Biochemist: The target is a DUF732 domain-containing protein from Mycobacteriaceae, possibly just one domain of it.

Its sequence is MAHADQASYIQYINDHNLRIPLWTDGQLYGMGVKICMFLHEGMSPQEVSDAQGPTMFLDNMGVIRASQETICPDTLR

The starting minibinder is SVVDYYLEVIKRAVELFDAGDKEGAKKYVKEKLKDLIEDPDHRRVAEKIQKMINYNIDQGNMDIFRDVLANH

Backbone model:
């Protein structure tokens, strides 16, 4: 599997009702990876949320947590 | 379905944007999403979609919506 964390991320997204139904799993995962990139660059979750503006997610802070729980758990310190 | 309705609204908004009619696109979206925004069961998603469309019209780039249409 090229993206072992994708299934967990999408499951978290669906379980927490964080998605607009127009976007594919791959599109949502790509945004989650981008969120992790910003966190690794030193941005706080709130700074990432503020920088995103209107997004394809119903809850910007919720999706950042989804990314941290599944794609980049090292950022949860 | 509600998803099919959103896709049609997005398709038409992109067509109006491509024709250079940014204000017509915003007006069309507002009119077509009005009933969904007034319905508590659909309000959260409908308001978000309107905001996203208006934002991308103002940025001059509808590519995120072209991608949505291409995947459906």
């Amino acid at each position: 599997m090229a993206h072992a964390d994708q299934a967990s991320y999408i499951q978290y997204i669906n379980d927490h009702n964080l998605r607009i139904p127009l976007w594919t799993d791959g599109q949502l995962y790509g945004m989650g990876v981008k969120i992790c990139m910003f966190l690794h660059e030193g941005m706080s979750p709130q700074e990432v949320s503020d920088a995103q503006g209107p997004t394809m997610f119903l809850d910007n802070m919720g999706v950042i947590r989804a990314s941290q729980e599944t794609i980049c758990p090292d950022t949860l310190r | 379905s509600v998803v099919d309705y959103y896709l049609e609204v997005i398709k038409r908004a992109v067509e109006l944007f491509d024709a250079g009619d940014k204000e017509g696109a915003k007006k069309y979206v507002k009119e077509k999403l009005k009933d969904l925004i007034e319905d508590p069961d659909h309000r959260r998603v409908a308001e978000k979609i309107q905001k996203m469309i208006n934002y991308n019209i103002d940025q001059g780039n509808m590519d995120i919506f072209r991608d949505v249409l291409a995947n459906h």

Where do they meet?

Structural biologist: Mainly at two target loops, one carrying Ile20, Leu22 and Trp23, the other running from Gly53 to Asp59. Binder helices 1, 3 and 4 face them. All structures and binding effects here are computed, not measured. Each trial modifies the parent, the best design so far.

Biochemist: Would you expect Lys48 to Phe, in helix 3, to help the binder engage the target?

Structural biologist: Yes, it should help. Lysine hydrogen-bonds to the backbone of the target's Thr55 and Phe57. Phenylalanine gives up those bonds but keeps the packing against target Ile20 and Thr55 and adds Phe57 and Leu58. The wider nonpolar contact probably compensates. This becomes the parent.

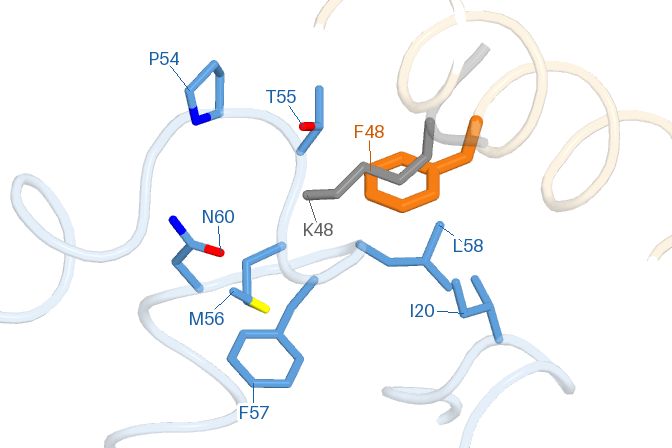
Lys48 to Phe near target Ile20, Thr55, Phe57 and Leu58, with the old side chain gray, the new one orange and target residues blue. Dashes in these pictures mark polar contacts in a single prediction; some don't hold up in repeat predictions, and the text doesn't count them.

Biochemist: Does Phe48 to Arg, together with Ile53 to Leu, improve binding?

Structural biologist: Yes, a large predicted improvement, and both carry forward. Arginine packs against the target's Ile20, Pro54 and Leu58, restores the backbone bonds, and hydrogen-bonds to Thr55 and Asn60. A long stem with a polar tip seems to suit this mixed surface. Binder residue 53 makes no steady contact before or after, but this trial cannot divide the credit.

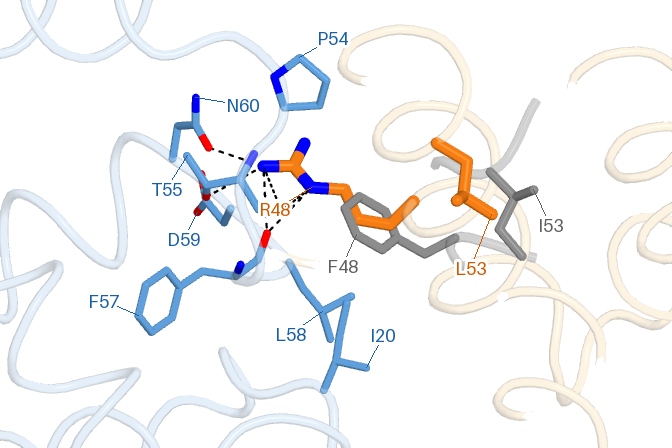
Phe48 to Arg and Ile53 to Leu, with target Ile20, Pro54, Thr55, Leu58 and Asn60.

Biochemist: What happens to binding with Ile10 to Tyr, in helix 1?

Structural biologist: Predicted binding drops sharply. Isoleucine only grazes the target's Leu22, while tyrosine rests against Leu22 and Trp23. However, binder Met52 and Ile64 lose contacts, including a backbone hydrogen bond to target Trp23. The ring may displace more useful neighbors.

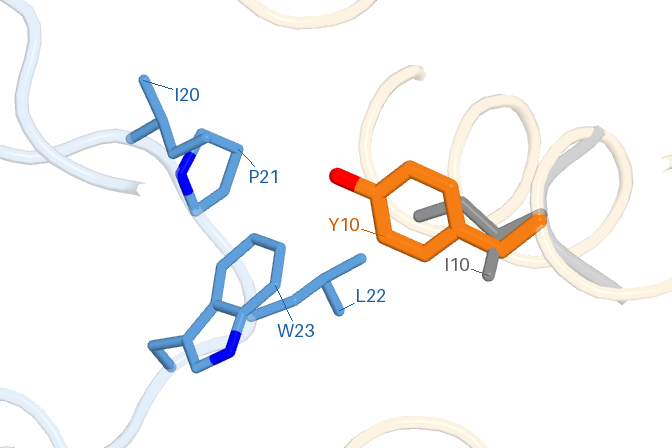
Ile10 to Tyr beside target Leu22 and Trp23.

Biochemist: Should Ile64 to Met, in helix 4, help engagement?

Structural biologist: No, it should hinder it. Both residues touch the target's Trp23 and Met56 and bond to Trp23 through their own backbone, so the contacts don't explain the loss. Methionine's flexibility may be a cost.

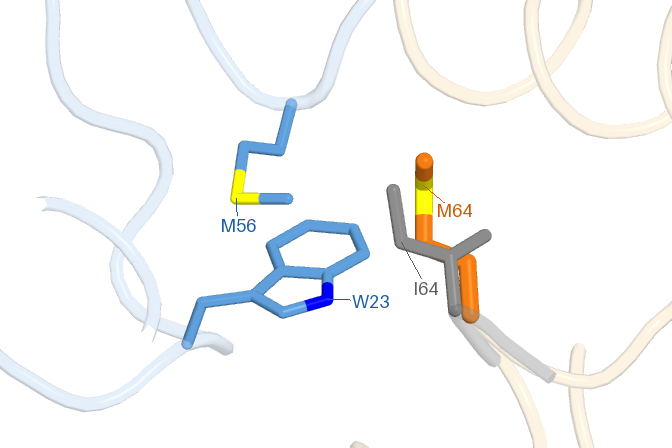
Ile64 to Met beside target Trp23 and Met56.

Biochemist: Is Tyr55 to Gly, in helix 3, an improvement?

Structural biologist: No, a large predicted regression, and the binder can't be placed reliably. The tyrosine lies against the target's Gly53 and Pro54, and aromatic rings pair well with proline. Glycine removes that surface and may also loosen the helix.

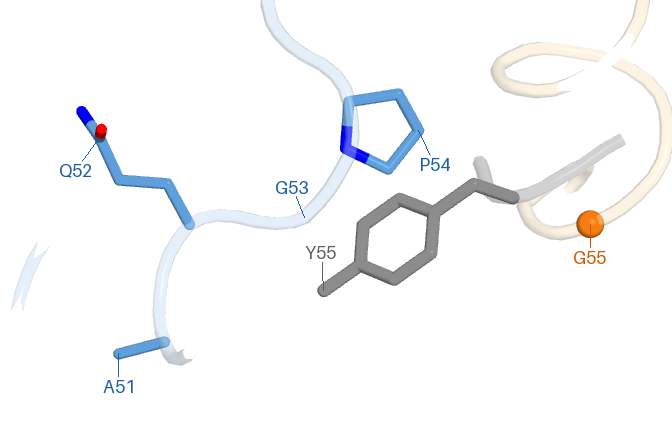
Tyr55 to Gly, laid onto the parent's pose, near target Gly53 and Pro54.

Biochemist: Suppose I introduce Arg48 to Val. What happens?

Structural biologist: Computed binding falls steeply. Valine merely brushes the target's Ile20, Thr55, Phe57 and Leu58, and all of arginine's hydrogen bonds disappear. It seems too short to pack well here, and its side chain cannot donate a bond.

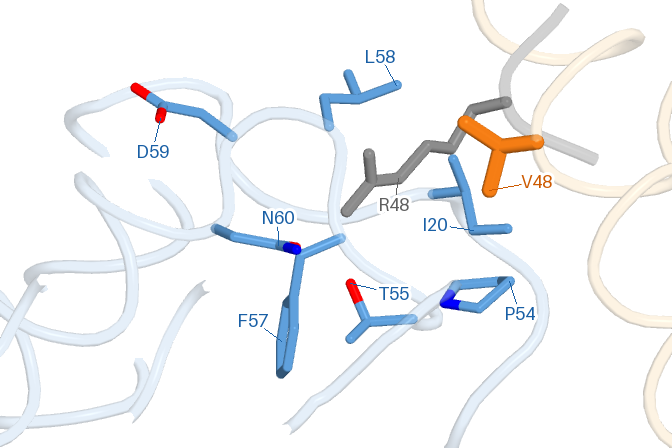
Arg48 to Val among target Ile20, Thr55, Phe57, Leu58 and Asn60.

Biochemist: Would you expect Met52 to Leu, in helix 3, to help?

Structural biologist: Yes, it should help, and it joins the parent. Both side chains nestle among the target's Trp23, Pro54, Thr55 and Met56, so no new contact accounts for the gain. Leucine may fill the same largely nonpolar space with less flexibility to surrender.

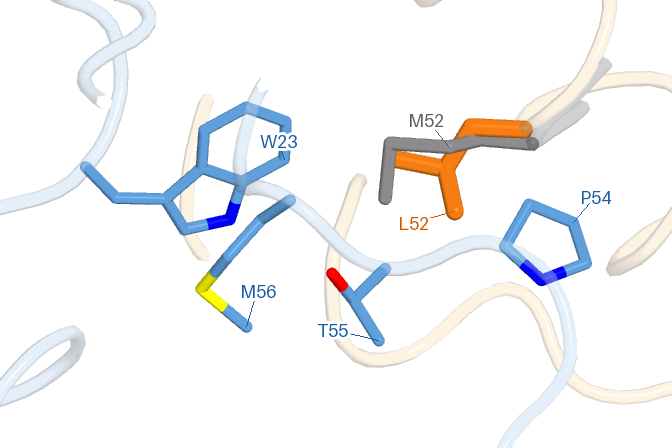
Met52 to Leu among target Trp23, Pro54, Thr55 and Met56.

Biochemist: Does the Arg48 to Lys variant bind better?

Structural biologist: No, it is predicted to bind worse. Lysine keeps the charge, the packing against target Ile20 and Leu58, and the backbone bonds to Thr55 and Phe57. It loses the target's Pro54 and Asn60. That suggests arginine's broad guanidinium group offers something beyond charge.

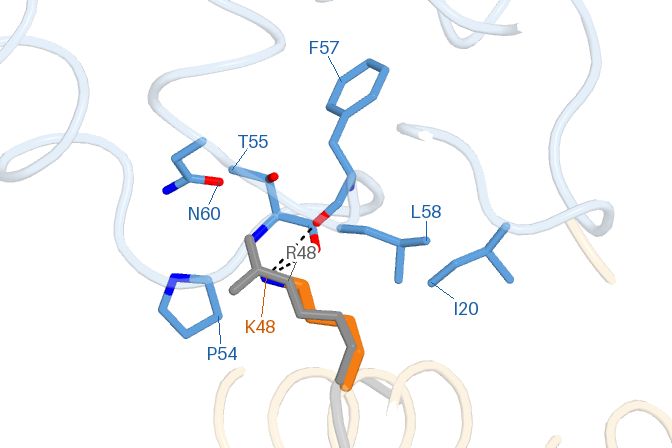
Arg48 to Lys near target Pro54, Thr55, Phe57 and Asn60.

Biochemist: What does Phe65 to His, in helix 4, do to binding?

Structural biologist: Modelled binding decreases greatly, with no dependable arrangement of the complex. Phenylalanine sits against the target's Trp23. Histidine is smaller and more polar, and is probably a poor partner in that greasy spot.

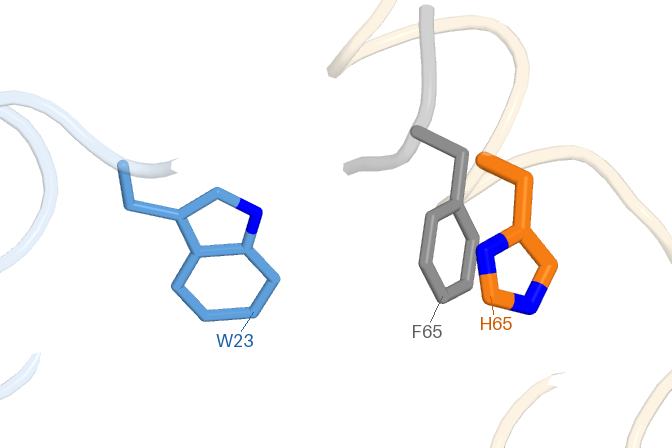
Phe65 to His beside target Trp23.

Biochemist: Should Val68 to Leu, also in helix 4, aid engagement?

Structural biologist: No, it should hinder it badly. Leucine touches the target's Leu22 and Trp23, as valine does. But binder Asn71 loses its hydrogen bonds to the target's Leu22 backbone and Gln27, and its contact with Thr24. Despite new contacts elsewhere, the extra bulk may shift the end of the helix unfavorably.

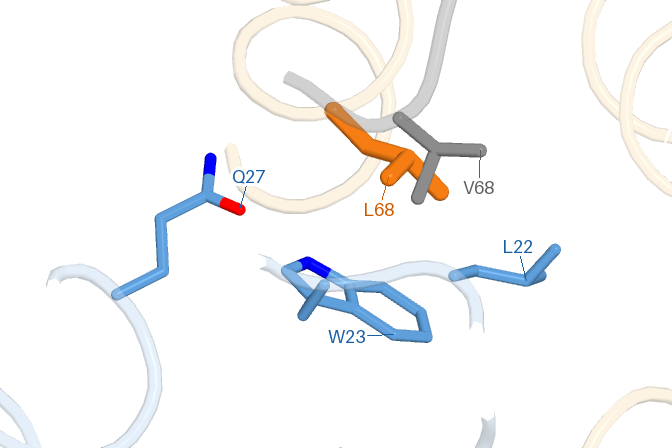
Val68 to Leu near target Leu22, Trp23 and Gln27.

Biochemist: Is Val68 to Ile an improvement?

Structural biologist: No, a large computed regression. Isoleucine also retains target Leu22 and Trp23, yet binder Ile64 and Asn71 lose hydrogen bonds to that loop, and binder Phe65 parts from the tryptophan. Keeping valine's branching isn't enough, so space is probably tight.

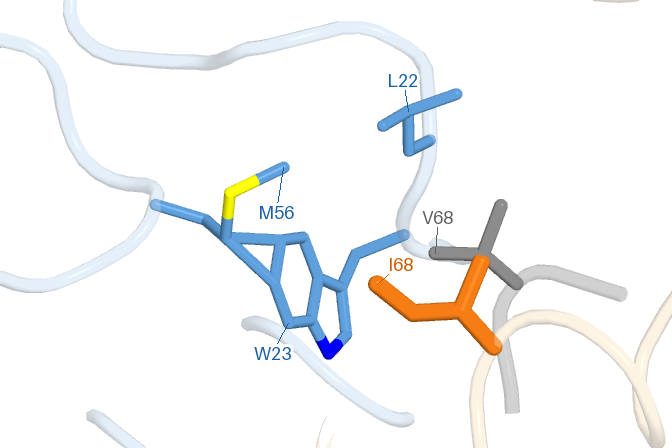
Val68 to Ile near target Leu22, Trp23 and Met56.

Biochemist: And if I introduce Arg44 to Tyr, in helix 3?

Structural biologist: Expected binding falls a long way, and the binder's placement becomes uncertain. Arginine leans on the target's Leu58, near Asp59. A rigid, neutral ring may lack the flexibility or charge this edge of the site prefers.

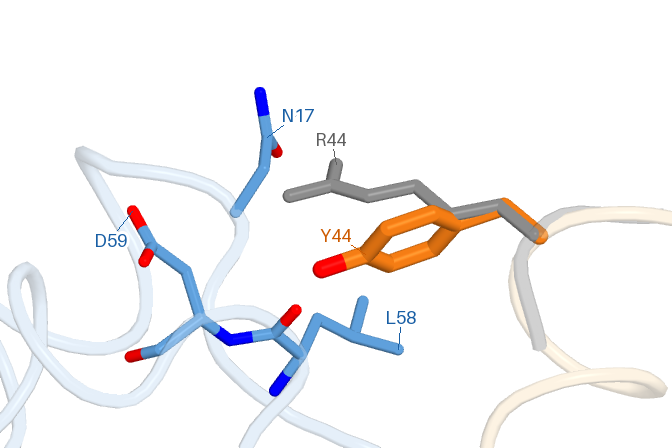
Arg44 to Tyr, laid onto the parent's pose, near target Asn17, Leu58 and Asp59.

Biochemist: Would Arg44 to Glu help?

Structural biologist: No, it should hurt considerably. Glutamate still touches the target's Leu58, but binder Arg48, Tyr55 and Asn71 each lose a contact. Repulsion from target Asp59 is plausible, and both replacements here remove a positive charge, although the parent shows no salt bridge at this position.

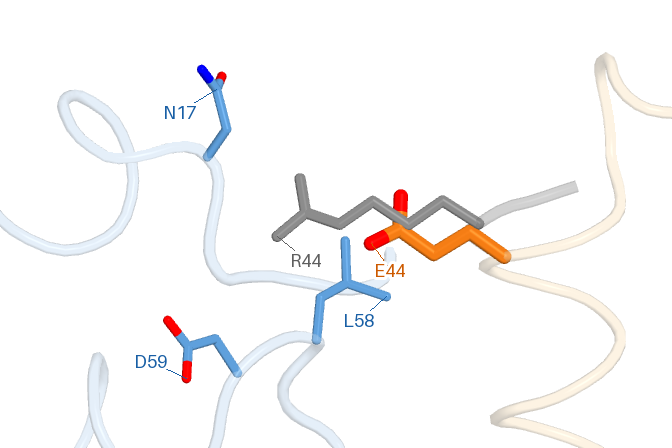
Arg44 to Glu near target Asn17, Leu58 and Asp59.

Biochemist: Does Phe65 to Leu improve binding?

Structural biologist: No, the prediction is much worse. Leucine makes no steady contact with the target's Trp23, and binder Ile64 loses its bond to that residue. Taken with histidine, this suggests the position needs both size and nonpolar character.

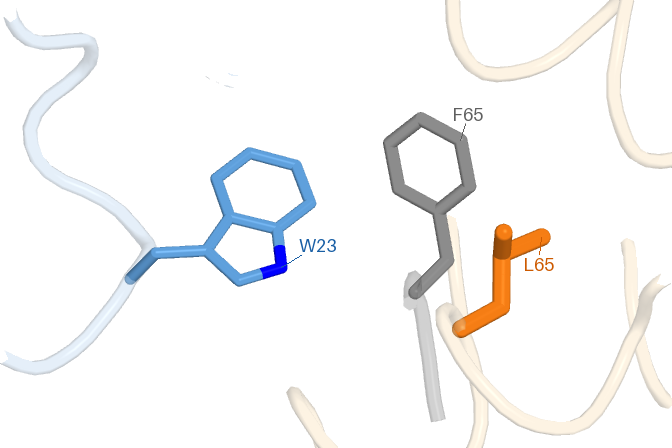
Phe65 to Leu beside target Trp23.

Biochemist: What happens with Ile49 to Tyr plus Tyr55 to Trp, both in helix 3?

Structural biologist: Predicted binding stays about the same, so the parent stands. Isoleucine touches only the target's Ile20, whereas tyrosine adds Pro21, Leu22 and Trp23 and hydrogen-bonds to the Pro21 backbone. Tryptophan preserves the contact with target Gly53 and Pro54. Meanwhile, binder Arg48 loses target Pro54 and Asn60. Gains and losses may cancel, but neither replacement can be judged alone.

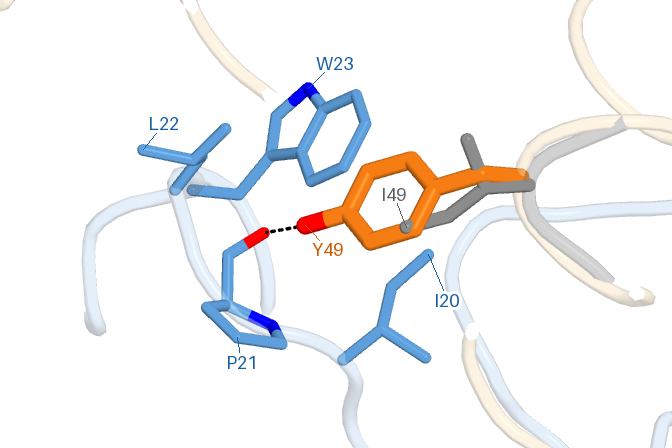
Ile49 to Tyr beside target Ile20, Pro21, Leu22 and Trp23.

Biochemist: Would you expect Leu52 to Gly to help engagement?

Structural biologist: No, it should hinder it severely. Glycine forms a backbone-to-backbone hydrogen bond with the target's Pro54 but abandons leucine's packing against Trp23, Pro54, Thr55 and Met56. Binder Arg48 and Ile64 each lose a bond too. It probably leaves a hollow between the target loops.

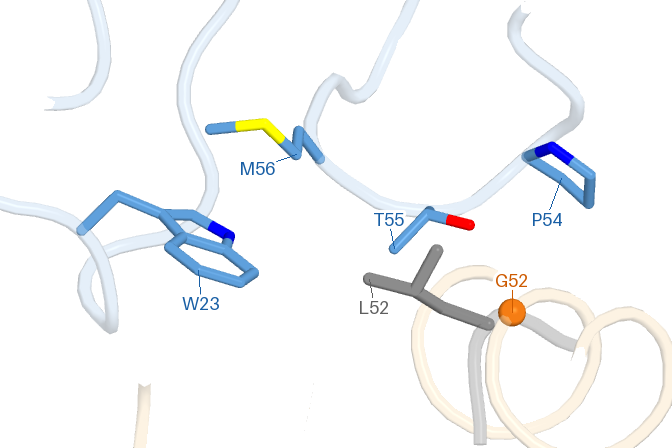
Leu52 to Gly among target Trp23, Pro54, Thr55 and Met56.

Biochemist: Is Arg48 to Ser an improvement?

Structural biologist: No, a large predicted regression, with no trustworthy model of the complex. Serine can hydrogen-bond, but is probably too short to reach arginine's partners, the target's Thr55, Phe57 and Asn60, or to cover Ile20 and Leu58.

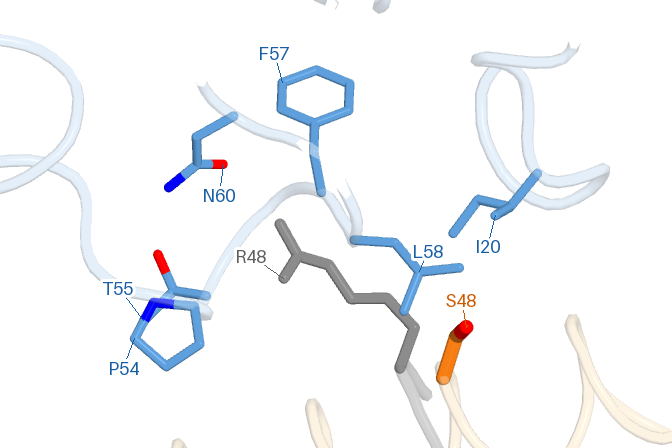
Arg48 to Ser near target Ile20, Thr55, Phe57, Leu58 and Asn60.

Biochemist: Which design comes out best overall?

Structural biologist: The one carrying Lys48 to Arg, Met52 to Leu and Ile53 to Leu. It is predicted to bind far better than the start, with a confidently modelled interface.

Its sequence is SVVDYYLEVIKRAVELFDAGDKEGAKKYVKEKLKDLIEDPDHRRVAERIQKLLNYNIDQGNMDIFRDVLANH

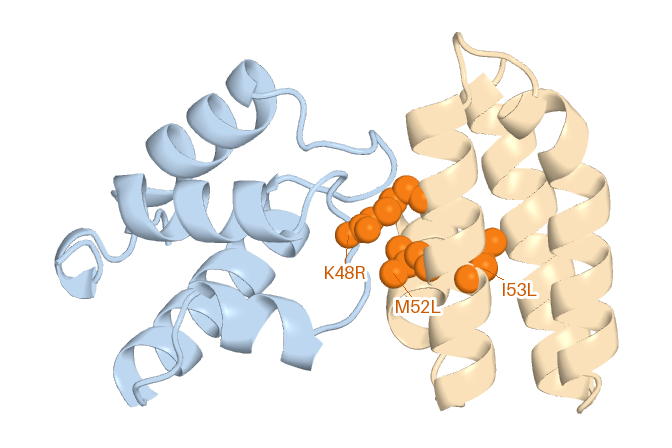
The final complex, with the target pale blue, the binder pale orange and side chains that differ from the start as orange spheres.

Biochemist: So what does this target want from a binder?

Structural biologist: The predictions favor helices 3 and 4 carrying the interface. Binder position 48 does best with arginine, which combines nonpolar packing with hydrogen bonds to the target's Thr55 and Phe57 backbone and to Asn60. Position 52 favors leucine between the loops, position 55 an aromatic ring against target Pro54, and position 44 arginine beside target Leu58.

Around the target's Trp23, they favor closely fitted nonpolar residues: the binder's Ile64, Phe65 and Val68, with Asn71 free to bond to target Leu22 and Gln27.

They argue against short side chains at binder positions 48, 52 and 55, an acid or tyrosine at 44, a smaller or more polar residue at 65, and extra bulk at 10 or 68. An added contact seems to be worth little if it costs the neighboring residues theirs.